# Side-chain replacements in an antibody Fv against an IclR-ED domain

The target was an IclR-ED domain-containing protein from Agrobacterium rosae.

Target sequence: MWSTGLPSRSTGPAIIHQVKAFYIRTEGNHLCVVRSRVNRNHSCFVDVGVSVSLSHGGSAASVLQAYSEPDNPLFQDVRENGYSITRGERLRHYASISIPLFDADRTFLGALTISALSVDATNEDFFGFADLLLERFNDPGLRRGLSSGFQD

Starting Fv, numbered sequentially along each chain: VH: QVQLVQSGAEVKETGESLNISCKVSGNIFSFLFYSWVRQMPGNGLEWMGRIYPLDSEINYRPSFQGHVTISADKSTSTAYLQWRSLKASDTAMYYCARAFPAVPTPGRSTFSLNIWGQGTMVTVSS VL: EIVMTQSPLTLPVTPGAPASISCRSSQSLLHSNGYNFLDWYLQKPGQSPQLLIYLASYRASGVPDRFSGSGSGTDFTLKISRVEAEDVGVYYCMQSLSGQDFGQGTRLEIK

Predicted starting complex, target first:
């Protein structure tokens, strides 16, 4: 189960509170499977086990559609970038980055999402958060190289 | 948006070492493939190799294996191309480029190079 | 290593006319997943290469719809329906099924 990927600092720059979650697609919805613990002051986030329509938007919805509908041109930019960042689409003052996770066989698993207050985190911050979170995973399926199925 | 910014032009002598860099910004670094492509003066493009920074998986074109080293530093989002001993024939423009995952199929994605650095001109005099 | 052969090597075109560039591979580029691992790139004078077409027929974002790719297996074609002055440069095909290999390039010139 998730823990926060970044330690809080008591004596430095402002603390950036993050909510990490993993979503899967269920028909026209996305389902939160795992979520990091949230501060009571940020209790507006969707709980584990709650399913929300993909039509509500957001970075997780974009990634789930991009990688479960590989020929859909509406999500070509997401596939070409390998991530989605959205601000205020699902939750008014929040922003999030989502990336696709694949198992060792490159089968799409779902969307890994990091959310924070929009004013607290730049796009560059989100890229850093995502890279650090991925480096902490010890699951071989989350370290997808193209060596599976390629000659090289 | 996404940018690959390469280190500046280099003028070197045969036998010297060299390390050129490709700094990635506006993108997740460790989760995508980065390639190096050579273009000798007046010639076409030649793929040299690629790296997957998350686990440091490197694939070289056989003709470059042993002559160059490809590496990456995840903490600075930077890919590198290195020579221990330059030859006059290493005079060329060198590009870094990012591959994108176009087709989410089991055990396979594409190596289509959708974002390119500005190039680093390397001139090696004898 | 897959040999990629382009023709013609130089293609003079009248502005507004169509253009067609051929690329042939020494081995089939069709993967069992149904996709052909063939890209097209353009290098304009003094610039870095840019991706035009991936997986034989998919246009990259921002590429005008006058560019189209077709073909399968070992024979591929890039077409430009109406050549514009900004299309001048060298066009390369590239396979990415087994390693990566570029064609020798086709220089498109405006006459």
């Amino acid at each position: 189960m998730w823990s926060t990927g970044l330690p809080s600092r008591s004596t430095g720059p402002a603390i950036i509170h993050q909510v990490k979650a993993f979503y899967i697609r269920t028909e026209g919805n996305h389902l939160c499977v795992v979520r990091s613990r949230v501060n009571r002051n940020h209790s507006c986030f969707v709980d584990v086990g709650v399913s929300v329509s993909l039509s509500h938007g957001g970075s997780a919805a974009s990634v789930l559609q991009a990688y479960s509908e590989p020929d859909n041109p509406l999500f070509q930019d997401v596939r070409e970038n390998g991530y989605s960042i959205t601000r205020g689409e699902r939750l008014r003052h929040y922003a999030s980055i989502s990336i696709p996770l694949f198992d060792a066989d490159r089968t799409f698993l779902g969307a890994l999402t990091i959310s924070a207050l929009s004013v607290d985190a730049t796009n560059e911050d989100f890229f850093g958060f995502a890279d650090l979170l991925l480096e902490r995973f010890n699951d071989p399926g989350l370290r997808r190289g193209l060596s599976s199925g390629f000659q090289d | 948006q996404v940018q690959l910014v390469q280190s500046g032009a280099e003028v070197k002598e045969t036998g010297e070492s060299l390390n050129i860099s490709c700094k990635v910004s506006g993108n997740i670094f460790s989760f995508l493939f980065y390639s190096w492509v050579r273009q000798m003066p007046g010639n076409g493009l030649e793929w040299m190799g690629r790296i997957y920074p998350l686990d440091s998986e490197i694939n070289y074109r056989p003709s470059f294996q042993g002559h160059v080293t490809i590496s990456a530093d995840k903490s600075t989002s930077t890919a590198y191309l290195q020579w221990r001993s330059l030859k006059a024939s290493d005079t060329a423009m060198y590009y870094c480029a990012r591959a994108f995952p176009a087709v989410p199929t089991p055990g396979r994605s594409t190596f289509s190079l959708n974002i390119w650095g500005q190039g680093t001109m390397v001139t090696v005099s004898s | 290593e897959i040999v990629m052969t382009q023709s013609p090597l130089t293609l003079p075109v009248t502005p507004g006319a169509p253009a067609s560039i051929s690329c042939r591979s020494s081995q089939s580029l069709l993967h069992s997943n149904g996709y052909n691992f063939l890209d097209w790139y353009l290098q304009k004078p003094g610039q870095s290469p840019q991706l035009l077409i991936y997986l034989a027929s998919y246009r990259a974002s921002g590429v005008p719809d006058r560019f189209s790719g077709s073909g399968s297996g070992t024979d591929f074609t890039l077409k430009i329906s109406r050549v514009e002055a900004e299309d001048v440069g060298v066009y390369y095909c590239m396979q990415s099924l087994s390693g990566q290999d570029f064609g020798q390039g086709t220089r498109l010139e405006i006459k």

All structures and effects on binding were computed with a model rather than measured.

## Contacts around target Asp71 and Glu80

The first step combined heavy-chain G26A and R98Y, and the predicted result was poorer binding. Heavy-chain Gly26 had hydrogen-bonded through its backbone to target Tyr83, and heavy-chain Arg98 to the backbone of target Glu80. Alanine restricts the backbone and tyrosine lacks arginine's flexible reach, so either could have disturbed a bond, but the variant could not be placed reliably. The starting design remained the current lead.

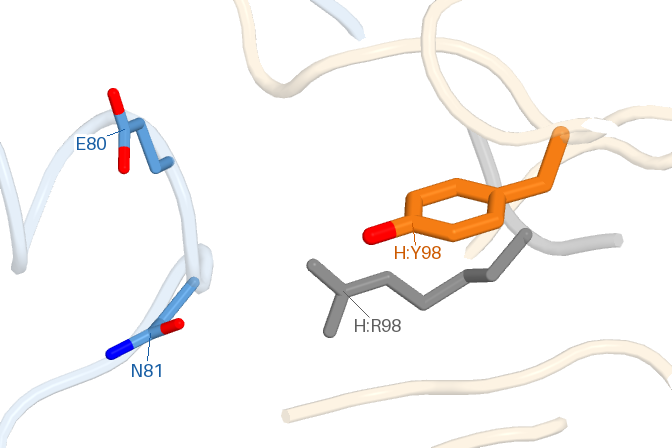
Heavy-chain R98Y is shown with the old side chain in gray, the new one in orange, and target Glu80 and Asn81 in blue. Only one of the repeated predictions is pictured each time, with dashes for its possible hydrogen bonds; the text follows the consensus of the predictions, so the two can differ.

Introduced together, heavy-chain G107N and light-chain Y58R gave a greatly improved predicted affinity. Glycine had only grazed target Asp105, whereas asparagine packed against it and formed a hydrogen bond between the backbones. The light-chain arginine replaced tyrosine's hydrogen bond to target Asp71 with a salt bridge and also bonded to the backbone of target Pro70, although it lay near the like charge of target Arg79. Light-chain Tyr54 gained a hydrogen bond to target Glu80. Both replacements plausibly suited this acidic surface, and both were carried forward.

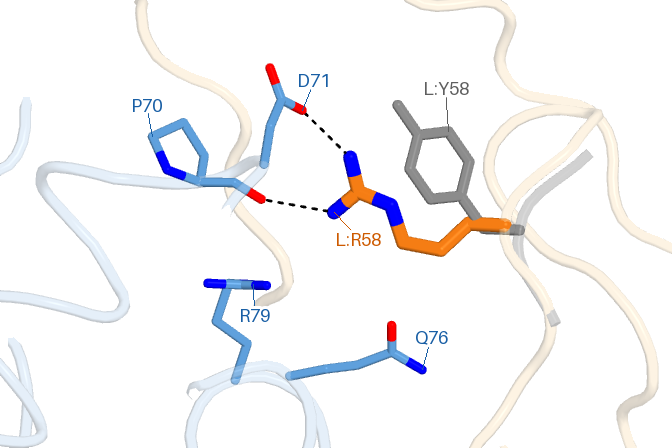
Light-chain Y58R is shown with target Pro70, Asp71, Gln76 and Arg79.

The binder bearing heavy-chain E57I and light-chain R58H was predicted to engage the target far less tightly than the current lead. The glutamate had made no consistent contact, while the arginine had paired with target Asp71. Histidine, shorter and mostly uncharged, would be a poor substitute in that salt bridge. No dependable pose was available to test this explanation, and the pair was dropped.

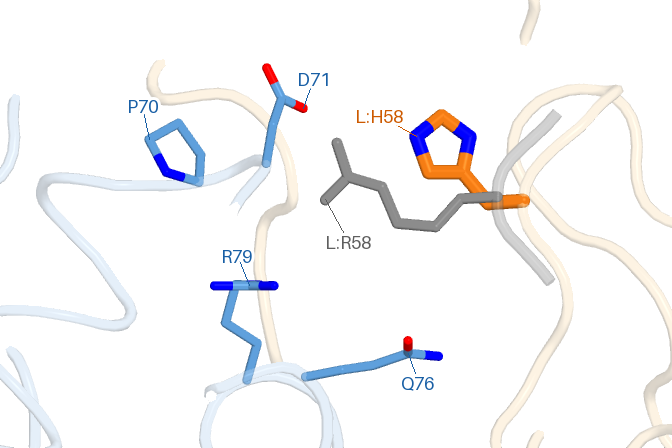
Light-chain R58H is shown with target Pro70, Asp71, Gln76 and Arg79.

## The heavy-chain loops

When heavy-chain F111Y was made alone, predicted binding went up. Phenylalanine had no stable contact in the current lead, and tyrosine only brushed target Arg106, while light-chain Tyr35 newly packed against target Asp71. The added hydroxyl may have acted indirectly on the neighbouring loops, since its own contacts explained little. The replacement was retained.

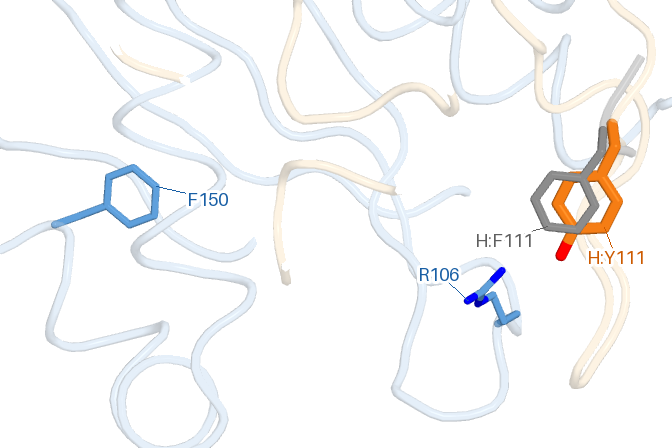
Heavy-chain F111Y is shown with target Arg106 and Phe150.

For heavy-chain D55I with P104V, the computed outcome was weaker binding. Isoleucine rested against target Arg143, where aspartate had scarcely reached target Asn138. Valine, however, gave up proline's packing against target Phe102 and only skimmed target Pro70. The pose shifted, adding contacts near the target's C-terminus but costing light-chain packing against target Asp71 and Gln76. Proline's rigid ring may have helped shape the loop. Neither replacement was kept.

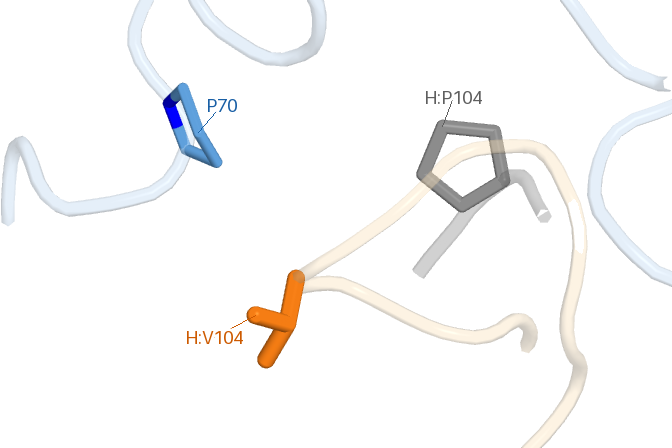
Heavy-chain P104V is shown near target Pro70, with the old binder laid onto the new pose.

Heavy-chain F31W and F100Y, introduced in the next step, severely compromised the modelled affinity. Tryptophan bonded to the backbone of target Pro100 and exchanged contact with target Phe102 for Leu101. Tyrosine kept phenylalanine's packing against target Glu80 and added Arg79. Meanwhile, light-chain Tyr35 and Tyr54 lost their hydrogen bonds to target Asp71 and Glu80, suggesting that the larger rings were accommodated at the light chain's expense. The current lead stood.

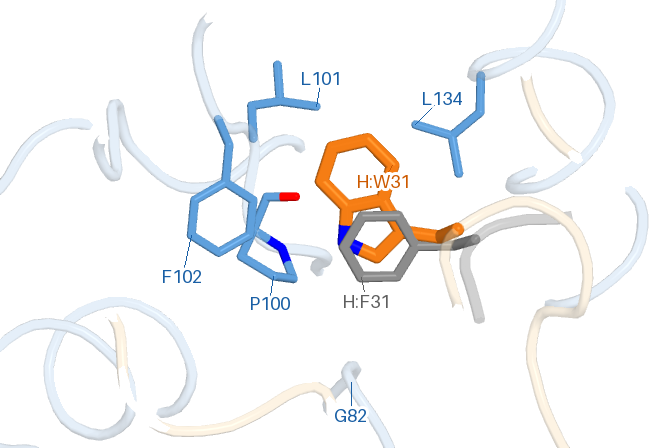
Heavy-chain F31W is shown with target Pro100, Leu101, Phe102 and Leu134.

A variant carrying heavy-chain N27G and F100N was expected to hold the target much less tightly than the current lead. The original asparagine had lain just within reach of target Asn81 and Phe127, and the phenylalanine had covered target Glu80. A looser loop or the loss of aromatic packing could have been responsible, but the model found no convincing placement. The variant was set aside.

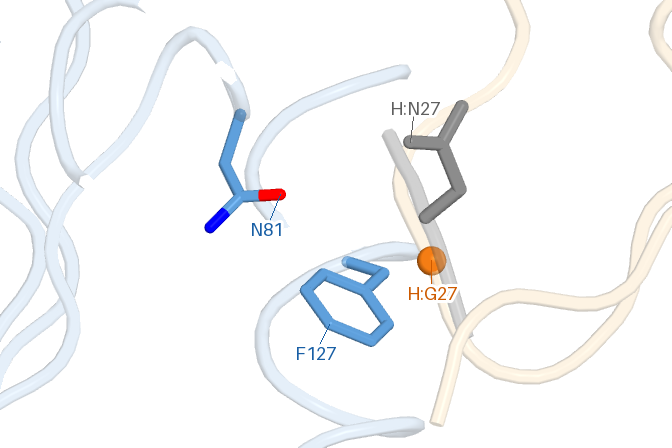
Heavy-chain N27G is shown near target Asn81 and Phe127, with the variant laid onto the earlier design's pose.

## The target helices and adjoining loops

With heavy-chain A102E and light-chain S61N in place, computed binding went down. Glutamate gained packing against target Phe102 and a salt bridge to target Arg106, where alanine had made only marginal contacts. Asparagine kept serine's bond to target Asp77 and its backbone bond to target Glu80, but traded the side-chain bond to that glutamate for one to target Gln76. That trade, or the cost of desolvating a new charge, may have outweighed the added contacts. The pair was not adopted.

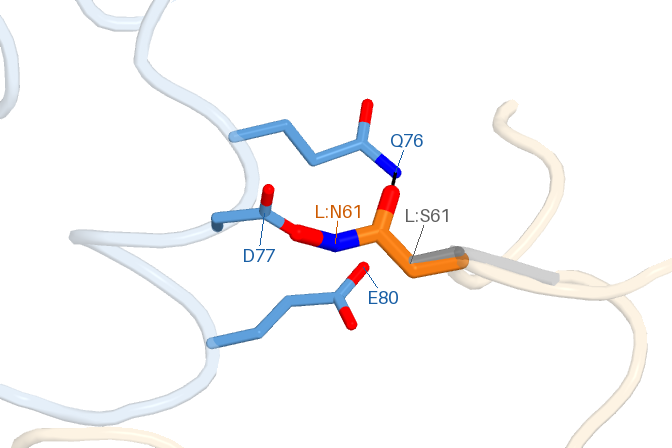
Light-chain S61N is shown with target Gln76, Asp77 and Glu80.

The prediction for heavy-chain L54R with light-chain Y54F was poorer binding. Leucine had packed against target Leu134 and Asn138, whereas arginine made only glancing contact with that helix. Phenylalanine, lacking the hydroxyl that had bonded to target Glu80, lay against target Gln76 instead. This step could not separate the two losses, and both replacements were discarded.

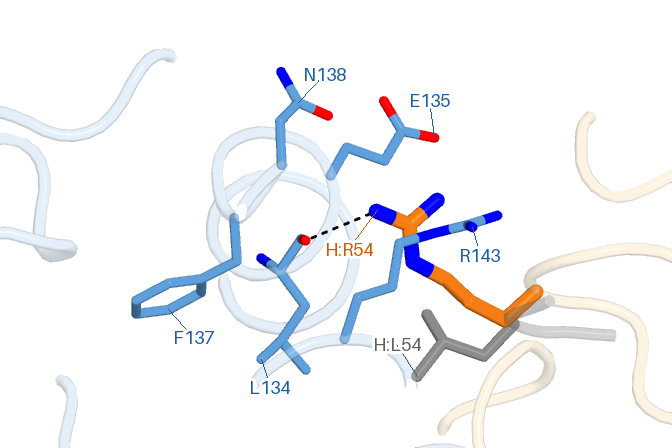
Heavy-chain L54R is shown with target Leu134, Phe137, Asn138 and Arg143.

Introducing heavy-chain P101V and T110S improved the predicted affinity. Valine preserved proline's contact with target Tyr67 and extended it to Phe102, placing a compact hydrophobic group against both rings. Neither threonine nor serine touched the target consistently. Elsewhere, heavy-chain Phe31 moved from target Phe102 to Ile99, heavy-chain Tyr52 met target Arg106, and heavy-chain Arg98 bonded to the backbone of target Asn81, while heavy-chain Lys74 lost a salt bridge to target Glu135. Valine offered the more direct explanation, though its effect was not isolated. Both replacements entered the current lead.

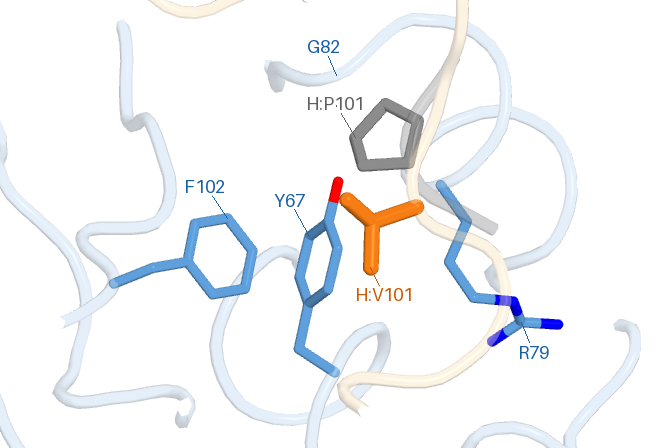
Heavy-chain P101V is shown with target Tyr67, Arg79, Gly82 and Phe102.

The binder bearing light-chain Y35K and R58N was modelled as engaging the target far less tightly than the current lead. Both original side chains had held target Pro70 and Asp71, tyrosine by packing and a hydrogen bond, arginine by a hydrogen bond and a salt bridge. Lysine's charge apparently could not make up for disrupting this arrangement, although the new geometry remained uncertain. The pair was rejected.

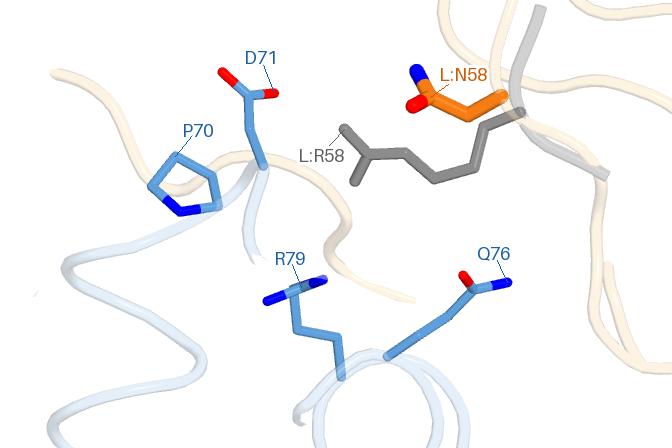
Light-chain R58N is shown with target Pro70, Asp71, Gln76 and Arg79.

## The hydrophobic surface and the periphery

When heavy-chain F31L and P104L were made, predicted binding fell sharply. Phenylalanine had nestled against target Ile99, Leu101 and Leu134, and proline against target Tyr67, Phe102 and Phe108. No trustworthy pose emerged, but since leucine is also nonpolar, ring shape or rigidity probably mattered at one or both sites. The original residues stayed.

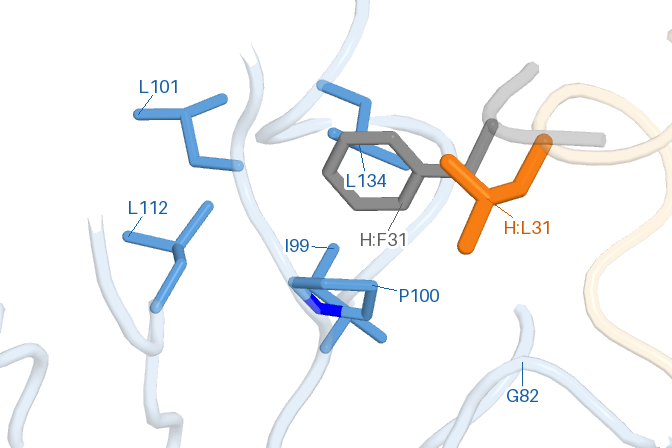
Heavy-chain F31L is shown with target Ile99, Pro100, Leu101 and Leu134.

For heavy-chain L54R with P106S, the prediction was essentially unaffected binding. This time arginine maintained the packing against target Leu134 and added Leu101, presumably through its aliphatic stem. Serine, like proline, only skirted target Asp105 and Thr107. This tolerance cast suspicion on light-chain Y54F in the earlier pairing with L54R, although the backgrounds differed. The current lead was unchanged.

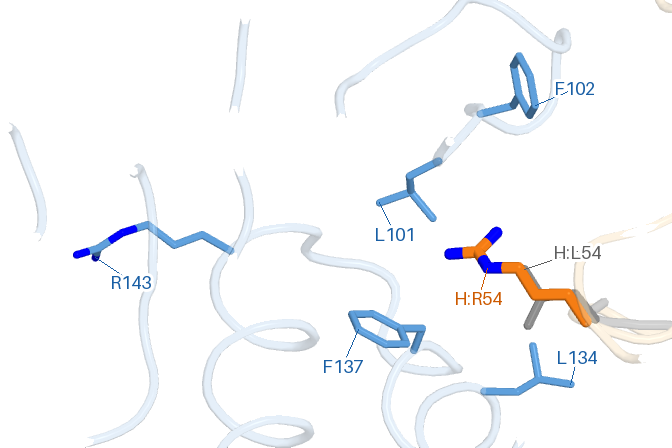
Heavy-chain L54R is shown with target Leu101, Phe102, Leu134 and Phe137.

Introduced alone, light-chain Q100Y lowered the computed affinity. Neither side chain made a lasting contact with the target, though heavy-chain Phe31 switched from target Ile99 back to Phe102. The contacts gave no clear reason for the decline, and glutamine was kept.

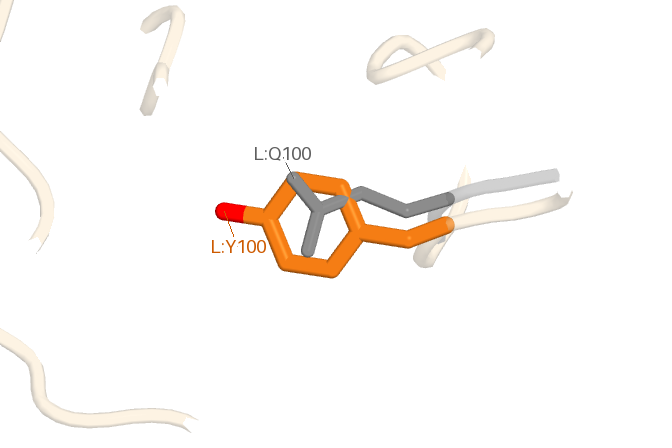
Light-chain Q100Y is shown with no target residue close enough to be drawn.

The binder carrying heavy-chain V101Y and light-chain R58Y was predicted to bind less tightly than the current lead. The heavy-chain tyrosine lost valine's packing against target Phe102 and hardly met target Tyr67, perhaps because it was too bulky. The restored light-chain tyrosine packed against and hydrogen-bonded to target Asp71, but lacked the salt bridge and the bond to target Pro70. Either loss could have contributed, and neither replacement was carried forward.

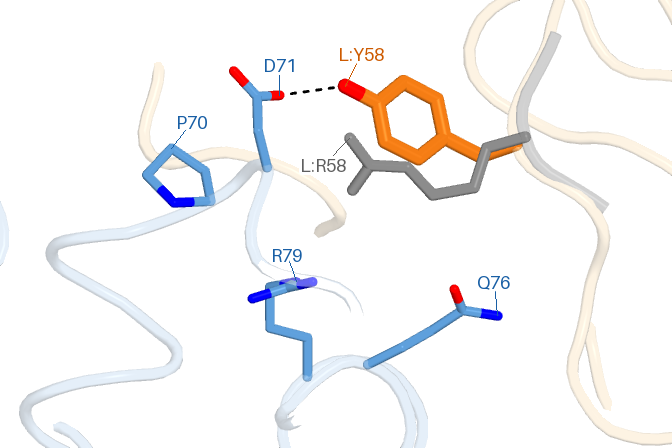
Light-chain R58Y is shown with target Pro70, Asp71, Gln76 and Arg79.

## The interface as a whole

The best design combined heavy-chain P101V, G107N, T110S and F111Y with light-chain Y58R. It was predicted to bind far better than the starting Fv, with moderate confidence in the modelled interface.

Final design: VH: QVQLVQSGAEVKETGESLNISCKVSGNIFSFLFYSWVRQMPGNGLEWMGRIYPLDSEINYRPSFQGHVTISADKSTSTAYLQWRSLKASDTAMYYCARAFVAVPTPNRSSYSLNIWGQGTMVTVSS VL: EIVMTQSPLTLPVTPGAPASISCRSSQSLLHSNGYNFLDWYLQKPGQSPQLLIYLASRRASGVPDRFSGSGSGTDFTLKISRVEAEDVGVYYCMQSLSGQDFGQGTRLEIK

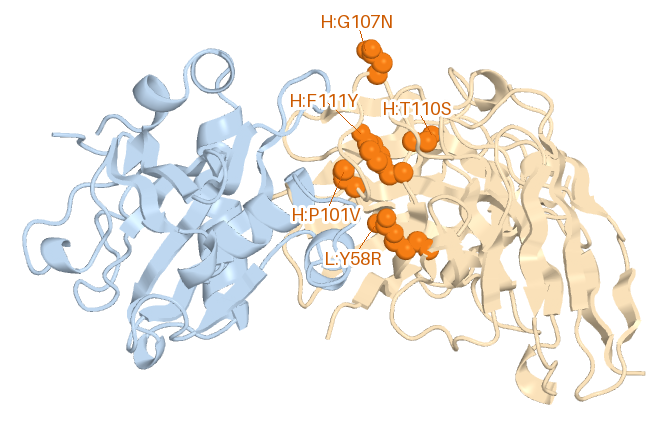
The final complex is shown with the target in pale blue, the binder in pale orange, and side chains that differ from the start as orange spheres.

Along the target's acidic stretch, the predictions favored a positive charge and well-placed hydrogen-bond donors. Light-chain Arg58 and Tyr35 held target Asp71, light-chain Tyr54 and Ser61 offered hydroxyls to target Glu80, and heavy-chain Arg98 and Asn114 bonded to that glutamate's backbone.

On the nonpolar surface, they favored closely fitting hydrophobic side chains: heavy-chain Ile28 and Phe31 around target Ile99, and compact heavy-chain Val101 and Pro104 against target Tyr67 and Phe102. Heavy-chain Tyr111 was preferred to phenylalanine despite little direct contact. In the final model, heavy-chain Asp55 and Glu57 supplied negative charges for target Arg106.

The predictions argued against exchanging light-chain Arg58 for histidine, asparagine or tyrosine, removing the hydroxyls facing target Glu80, or reshaping heavy-chain Phe31, Phe100 and Pro104, although these cautions all rested on paired replacements. They generally favored preserving the light chain's polar network over adding contacts at its expense.